# Swapping side chains on a nanobody against a nematode SUMO

The target is the small ubiquitin-related modifier (SUMO) of Panagrolaimus sp. JU765, a member of a family that cells attach to other proteins to regulate them. The site is a stretch of β-sheet and its adjoining loops, where hydrophobic side chains lie among polar and charged ones.

Target sequence: MSENEQKPQNNAEGGGIQAQDYIKLIVVGLDGIEVHFRVKYGASMEKLKKSYCECTGLHVNCFRFLFDGSRFGDEDTPKTLEMEENDVVQTFPELPCCLRCATAMKQK

Starting nanobody: EVQLQASGGGLVQAGGSLRLSCAASRSLSSFYSAGWYRQAPGKQRELVASISRRGNTDYPDSVKGRFAISRDNAENTVYLQMNSLKPEDTAVYYCNTLTSGARYFWGQGTQVTVSS

Backbone model:
């Protein structure tokens, strides 16, 4: 009986963000173009990096990815980085980009 | 709207130092990050230093150990201390901020010239 009062709030947002939950991240380049991604909170940031490169047609080596002023590794997750909904990932050109990368991303 | 004013450029001999300043029209504590960039003729604009809201910094290898970014929230100013300057550091230097909503605002450039 009294336990129902504590349980009626089946609140998906009541605790912290769970590893299987999705959050939206905004990836922005120096040109100001934003790409919005929904990523699993516990999933590897490698997927975000690859997806961004697919959207831009450039290889992942062409970019430095920063969150909160720091580079992050492929094995990091939104959880380990303590990211929140609508957090921003900055990208910067790392070296002259390889045109080969654009061809590989646009597989026919 | 954010207005940024960069200053402190000039002519310096190799091995010398300069300190660039970037004054912001709004409180720096509201920005995700601030950064300094440079562009030499015929080259792409490149990051030389960034600083986050929490004070985390990042530098490309070409300037690491020689350049230091800092900020003074009381003065609403971001600084770039440039030491051990080389002729290849000659460029127009720009500052920017990244605000909420993933928007960049850029300052006017200041010329840095390093003579041999």
């Amino acid at each position: 009986m009294s336990e129902n009062e504590q349980k009626p709030q089946n609140n998906a947002e009541g605790g912290g963000i769970q590893a299987q939950d999705y959050i939206k991240l905004i990836v922005v380049g120096l040109d100001g173009i934003e790409v919005h991604f929904r990523v699993k909170y516990g999933a590897s940031m490698e997927k975000l990096k690859k997806s961004y490169c697919e959207c831009t047609g450039l290889h992942v080596n062409c970019f430095r990815f920063l969150f909160d002023g720091s580079r992050f590794g492929d094995e990091d997750t939104p959880k380990t980085l303590e990211m929140e909904e609508n957090d921003v990932v900055q990208t910067f050109p790392e070296l002259p980009c390889c045109l080969r990368c654009a061809t590989a991303m646009k597989q026919k | 709207e954010v207005q940024l004013q960069a200053s402190g450029g000039g002519l310096v001999q190799a091995g010398g130092s300069l300190r660039l300043s970037c004054a912001a029209s709004r409180s720096l504590s509201s920005f995700y990050s601030a950064g300094w960039y440079r562009q030499a003729p015929g080259k792409q604009r490149e990051l030389v230093a960034s600083i986050s809201r929490r004070g985390n910094t990042d530098y490309p290898d070409s300037v690491k150990g020689r350049f230091a970014i800092s900020r003074d929230n009381a003065e609403n100013t971001v600084y770039l201390q440039m030491n051990s300057l080389k002729p290849e550091d000659t460029a127009v230097y720009y500052c920017n901020t990244l605000t909420s909503g993933a928007r960049y605002f850029w300052g006017q450039g200041t010329q840095v010239t390093v003579s041999s």

Numbering is sequential along each chain and follows no antibody scheme. All structures and binding effects described here are predicted, and none has been measured.

The target's strands contribute Ile26, Val28, Gly29, Glu34, Arg64, Leu66, Val88, Gln90 and Phe92. Its loops add Leu30, Leu95 and the run from Asp68 to Arg71. The starting nanobody lays CDR2 against that run, CDR3 across Val28 and Gln90, and framework residues over Leu30 and Phe92. Each mutant is built on and compared with the best design so far, which I call the template.

## Tyr104 to Arg

Changing the nanobody's Tyr104 to Arg is computed to be unfavorable. In CDR3, the tyrosine rests against the target's Val28 and Leu30 and hydrogen-bonds to Gln90. The mutant has no reliable pose, so its contacts cannot be read. Arginine can donate hydrogen bonds, but its charge probably sits poorly beside these hydrophobic residues.

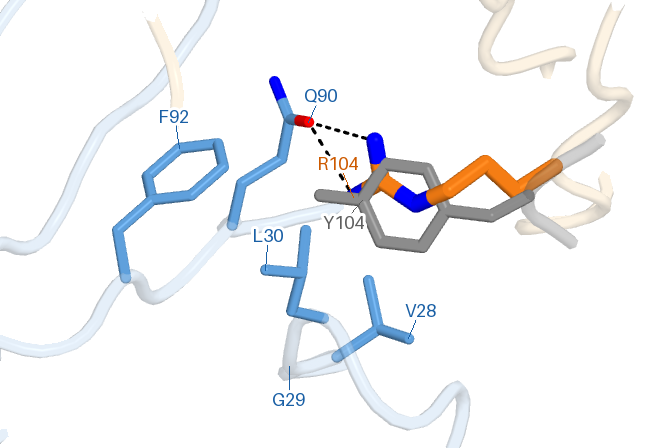
Tyr104 to Arg near the target's Val28, Leu30 and Gln90, with the old side chain gray, the new one orange and target residues blue. Each close-up shows one of several predicted models, with close polar atoms joined by dashes; the text counts only contacts that most of the models share.

## Gly101 to Lys

Gly101 to Lys, also in CDR3, is computed to be neutral, or nearly so. The glycine only grazes the target's Glu34, and the lysine does no more. Despite the opposite charges, no salt bridge appears, and the template keeps its glycine.

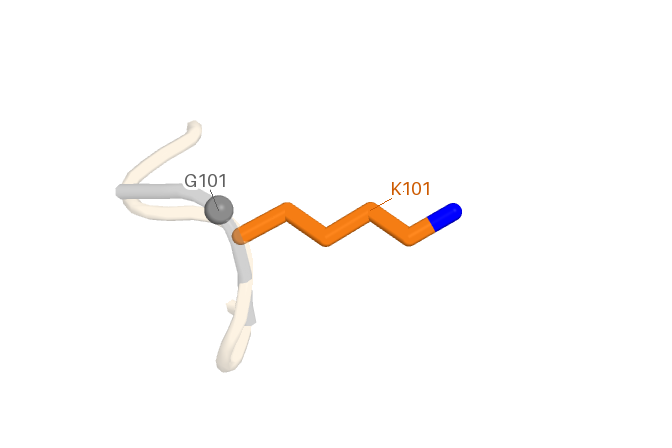
Gly101 to Lys, with no target residue near enough to be drawn.

## Asn56 to Thr

In CDR2, Asn56 to Thr is computed to be unfavorable. The asparagine hydrogen-bonds to the backbone of the target's Asp68 and lies against Gly69, whereas the mutant cannot be placed with confidence. Threonine is shorter and branches close to the main chain, so it may be unable to reproduce the amide's fit to this loop.

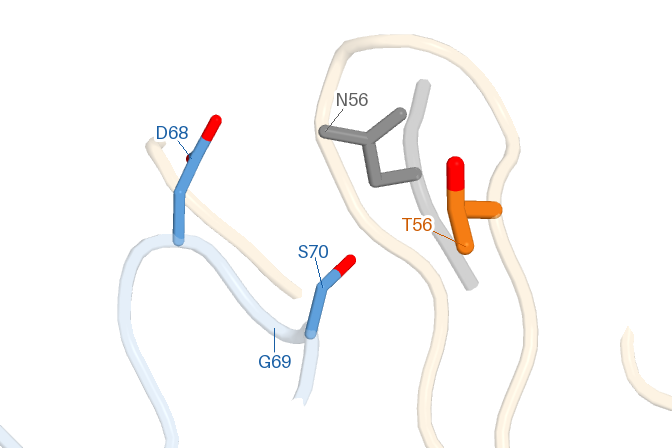
Asn56 to Thr beside the target's Asp68, Gly69 and Ser70.

## Tyr32 to Ile

The CDR1 swap Tyr32 to Ile is computed to be favorable. Tyrosine hydrogen-bonds to the target's Asp87 and leans on Val88; isoleucine keeps only the Val88 contact. The hydrogen bond is evidently dispensable. A compact aliphatic group may suit the valine better, although no new contact accounts for the gain. Ile32 joins the template.

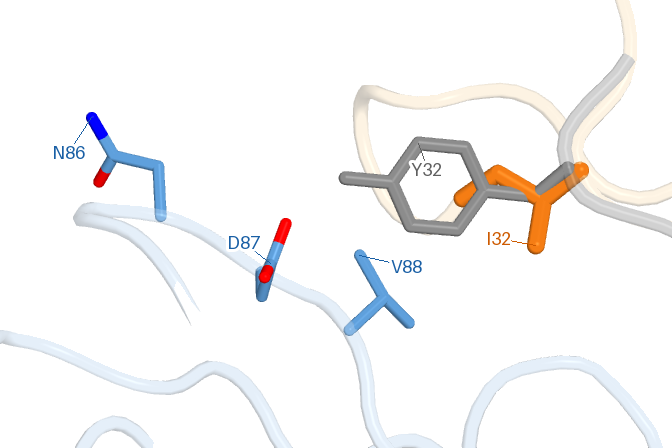
Tyr32 to Ile beside the target's Asn86, Asp87 and Val88.

## Tyr104 to Arg on the Ile32 template

On this background, Tyr104 to Arg is computed to be strongly unfavorable. The tyrosine still bridges the target's Val28, Leu30 and Gln90, and arginine again leaves the docking uncertain. The CDR1 change does not appear to relieve the dependence on this ring.

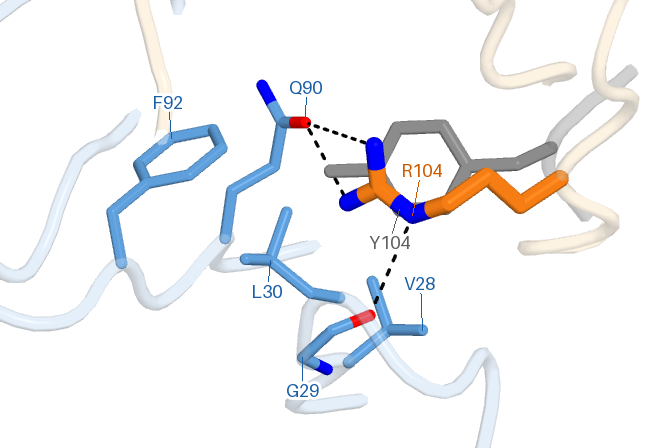
Tyr104 to Arg on the Ile32 template, near the target's Val28, Leu30, Gln90 and Phe92.

## Ser52 to Asp

A large unfavorable effect is computed for Ser52 to Asp in CDR2. The serine nestles against the target's Asp68, hydrogen-bonding to both its side chain and its backbone. No dependable pose emerges for the mutant. Aspartate would replace a hydrogen-bond donor with a negative charge facing another, which is a likely reason for the loss.

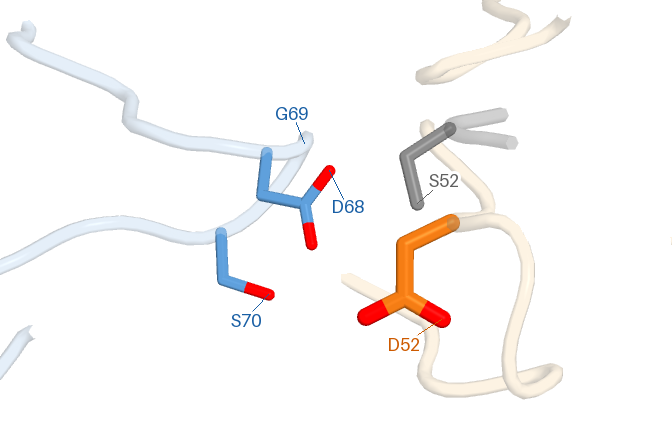
Ser52 to Asp next to the target's Asp68, Gly69 and Ser70.

## Gly101 to Arg

Gly101 to Arg is computed to be favorable, and Arg101 enters the template. The contacts do not explain why, since arginine, like glycine, merely brushes the target's Glu34. Lysine made little difference on the earlier template, so I would not credit positive charge alone.

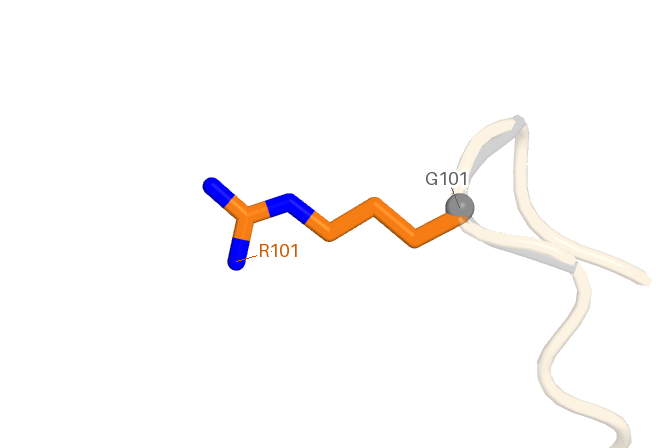
Gly101 to Arg, with no target residue close enough to show.

## Thr57 to Gly

Replacing CDR2's Thr57 with Gly is computed to be strongly unfavorable. Threonine makes only glancing contact with the target's Gly69, and glycine has no persistent contact at all. The larger changes are next door: the nanobody's Ser52 loses its hydrogen bond to the Asp68 side chain, and Asn56 loses its bonds to that residue's side chain and backbone. The backbone of the nanobody's Tyr59 gains a bond to the target's Arg64, apparently too little to compensate. I suspect that the β-branched threonine steadies CDR2 and glycine loosens it.

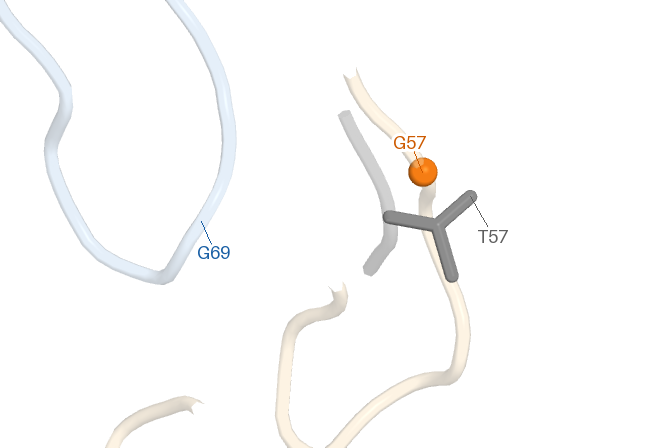
Thr57 to Gly near the target's Gly69.

## Tyr59 to Glu

Tyr59 to Glu, further along CDR2, is computed to be roughly neutral. The tyrosine hydrogen-bonds to the target's Arg71 through its backbone. Glutamate sits at the fringe of Arg64 and Arg71 without forming a salt bridge, and the nanobody's Asn56 loses its bond to the Asp68 side chain. An acid placed near these arginines brings no evident benefit, and Tyr59 stays.

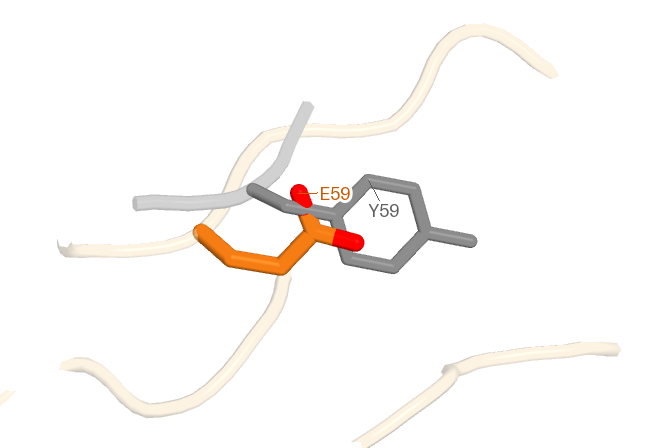
Tyr59 to Glu, with no target residue within drawing range.

## Asp58 to Tyr

For Asp58 to Tyr in CDR2, the effect is computed to be favorable. Aspartate forms salt bridges with the target's Arg64 and Arg71 and contacts Leu66. Tyrosine hydrogen-bonds to Arg64 and packs against Arg64, Leu66 and Arg71.

Besides the salt bridges, the mutant gives up hydrogen bonds from the nanobody's Ser33 to Gln90, from Ser52 to the Asp68 backbone, and from the Tyr59 backbone to Arg71. Exposed ion pairs often contribute little because water competes for them, while a ring can cover leucine and the flat faces of arginines. That packing plausibly outweighs the losses. Tyr58 is carried forward.

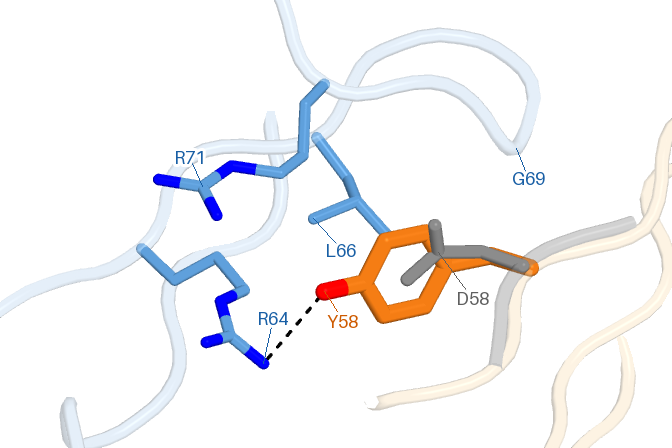
Asp58 to Tyr among the target's Arg64, Leu66, Gly69 and Arg71.

## Tyr104 to Leu

Tyr104 to Leu is computed to be highly unfavorable. The tyrosine's contacts with the target's Val28, Leu30 and Gln90 give way to a complex with no trustworthy pose. Leucine is hydrophobic but has neither the flat ring nor the hydroxyl. Taken with the arginine mutants, this suggests that the position needs tyrosine's combination of shape and hydrogen bonding.

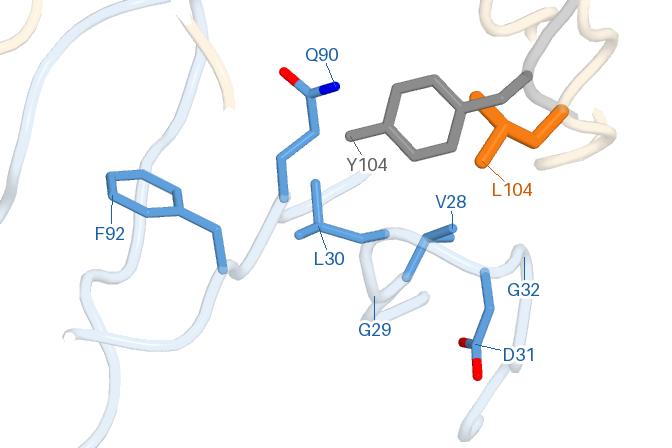
Tyr104 to Leu near the target's Val28, Leu30, Gln90 and Phe92.

## Thr57 to Gly on the Tyr58 template

With Tyr58 alongside, Thr57 to Gly is computed to be unfavorable. Both residues just skim the target's Gly69. The nanobody's Ser33 recovers its hydrogen bond to Gln90, while its Ala102 loses contact with Glu34. The bonds to Asp68 survive this time, so their loss cannot be the whole explanation for glycine's cost. A role for threonine in shaping CDR2 remains plausible but unproven.

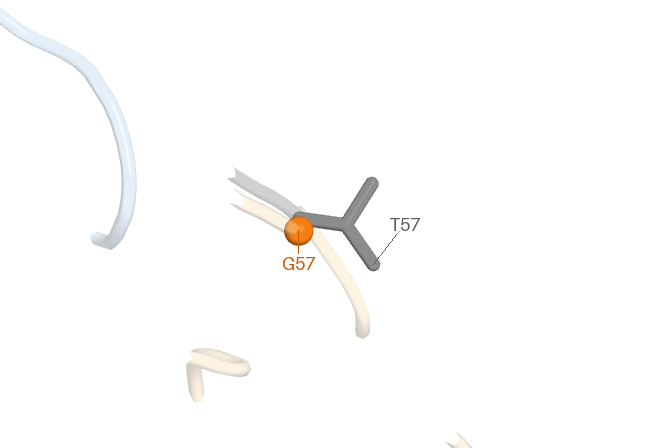
Thr57 to Gly on the Tyr58 template, with no target residue near enough to appear.

## Ala102 to Gly

Trimming Ala102 to Gly in CDR3 is computed to be unfavorable. Alanine sits against the target's Val28, Glu34 and Val88, all of which glycine scarcely reaches. The methyl group seems to fill useful space on the sheet, and removing it may also make the loop more flexible.

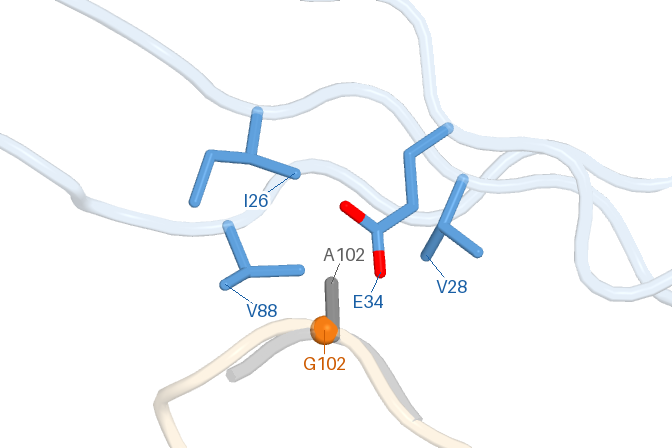
Ala102 to Gly over the target's Ile26, Val28, Glu34 and Val88.

## Ser50 to Leu, Arg101 to Val and Ala102 to Leu

Together, Ser50 to Leu, Arg101 to Val and Ala102 to Leu are computed to be favorable. In CDR2, Ser50 grazes the target's Leu66, and leucine extends that light contact to Gly69, Gln90 and Phe92. Val101 stays as marginal to Glu34 as arginine was. Leu102 keeps alanine's packing with Glu34 and Val88 and trades Val28 for Ile26. Elsewhere on the nanobody, Ser33 regains its bond to Gln90 and Tyr104 loses its packing with Val28.

Fuller hydrophobic coverage of the sheet is a reasonable interpretation, but no single swap can be given the credit. All three pass into the template.

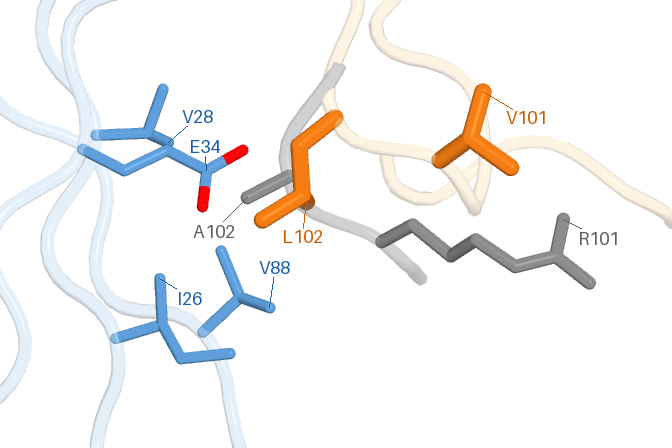
Ala102 to Leu and Arg101 to Val, with the target's Ile26, Val28, Glu34 and Val88.

## Ser52 to Lys

Ser52 to Lys is computed to be very unfavorable. Serine touches and hydrogen-bonds to the target's Asp68, and with lysine the binding mode becomes uncertain. Lysine complements the aspartate's charge but is probably too long for the space. Since both an acid and a base fare badly here, the small hydroxyl's close fit seems to matter more than charge.

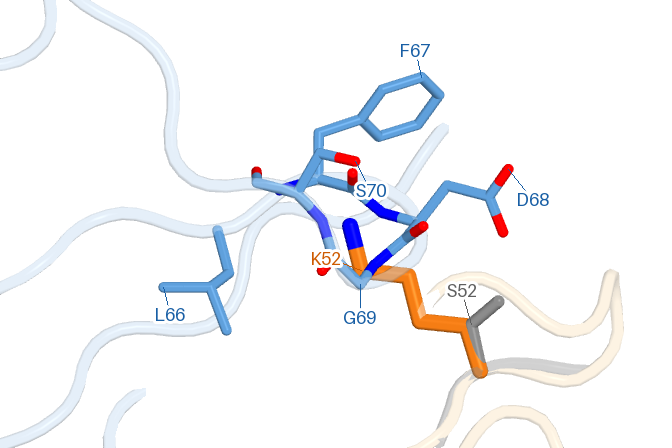
Ser52 to Lys, laid onto the template's pose, beside the target's loop around Asp68.

## Tyr58 to Ala

Cutting Tyr58 to Ala is computed to be unfavorable. The hydrogen bond to the target's Arg64 and the packing across Arg64, Leu66 and Arg71 disappear, leaving faint contact with Leu66 and Gly69. This supports the idea that tyrosine contributes something of its own, beyond removing the original aspartate.

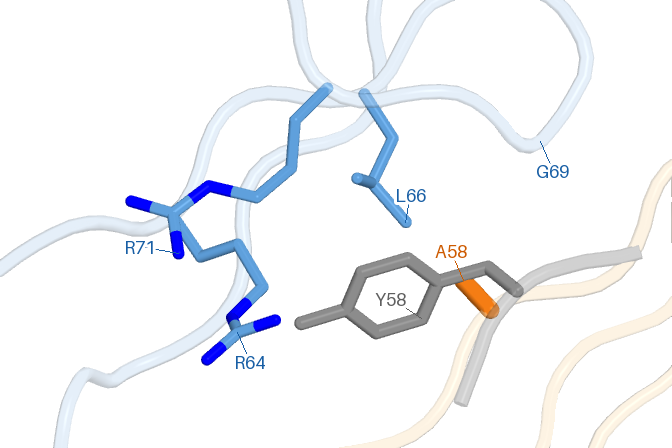
Tyr58 to Ala among the target's Arg64, Leu66, Gly69 and Arg71.

## Leu102 to His

The swap of Leu102 to His is computed to be about neutral. Leucine contacts the target's Ile26, Glu34 and Val88. Histidine keeps Ile26 and Glu34, exchanges Val88 for Val28, and adds a hydrogen bond to Glu34. This partly polar spot seems to accept either way of filling it, and the template retains leucine.

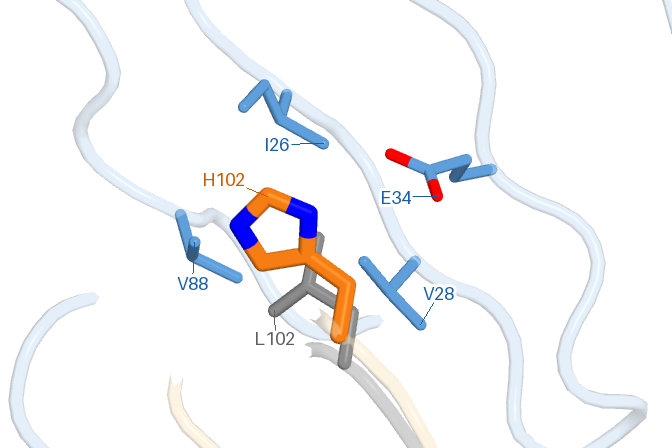
Leu102 to His over the target's Ile26, Val28, Glu34 and Val88.

## The resulting design

The best design carries Tyr32 to Ile, Ser50 to Leu, Asp58 to Tyr, Gly101 to Val (by way of Arg) and Ala102 to Leu. It is computed to be far more favorable than the starting nanobody, and its interface is predicted with confidence.

Final nanobody: EVQLQASGGGLVQAGGSLRLSCAASRSLSSFISAGWYRQAPGKQRELVALISRRGNTYYPDSVKGRFAISRDNAENTVYLQMNSLKPEDTAVYYCNTLTSVLRYFWGQGTQVTVSS

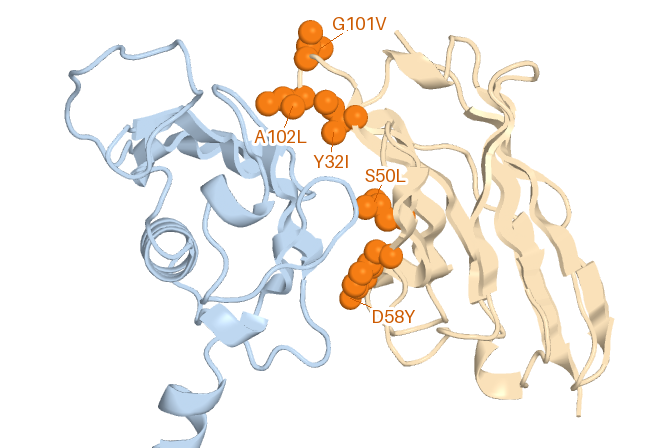
The final complex, with the target pale blue, the nanobody pale orange and side chains that differ from the start as orange spheres.

## What this target wants from a binder

Around the target's Asp68, the predictions favor a closely fitted polar CDR2: a small hydroxyl at Ser52, an amide at Asn56 and threonine behind them at 57. The nanobody's Arg54, never varied, adds a salt bridge. Over the target's Arg64, Leu66 and Arg71, they prefer tyrosine at binder position 58 to either aspartate or alanine.

On the sheet, they favor Tyr104, which covers the target's Leu30 and hydrogen-bonds to Gln90. Binder position 102 wants a side chain to fill the space by Ile26 and Glu34, with leucine and histidine about equal. Isoleucine is preferred to tyrosine at 32, while the individual value of Leu50 and Val101 is unresolved. The nanobody's Tyr37, Leu47 and Trp106 cover the target's Leu30 and Phe92, its Glu46 meets Leu95, and its Ser33 and Leu98 meet Gln90, though none of these was tested.

The predictions argue against Asp or Lys at binder position 52, Thr at 56, Gly at 57 or 102, and Arg or Leu at 104. They also give little reason to add a charge simply because the opposite one lies nearby on the target.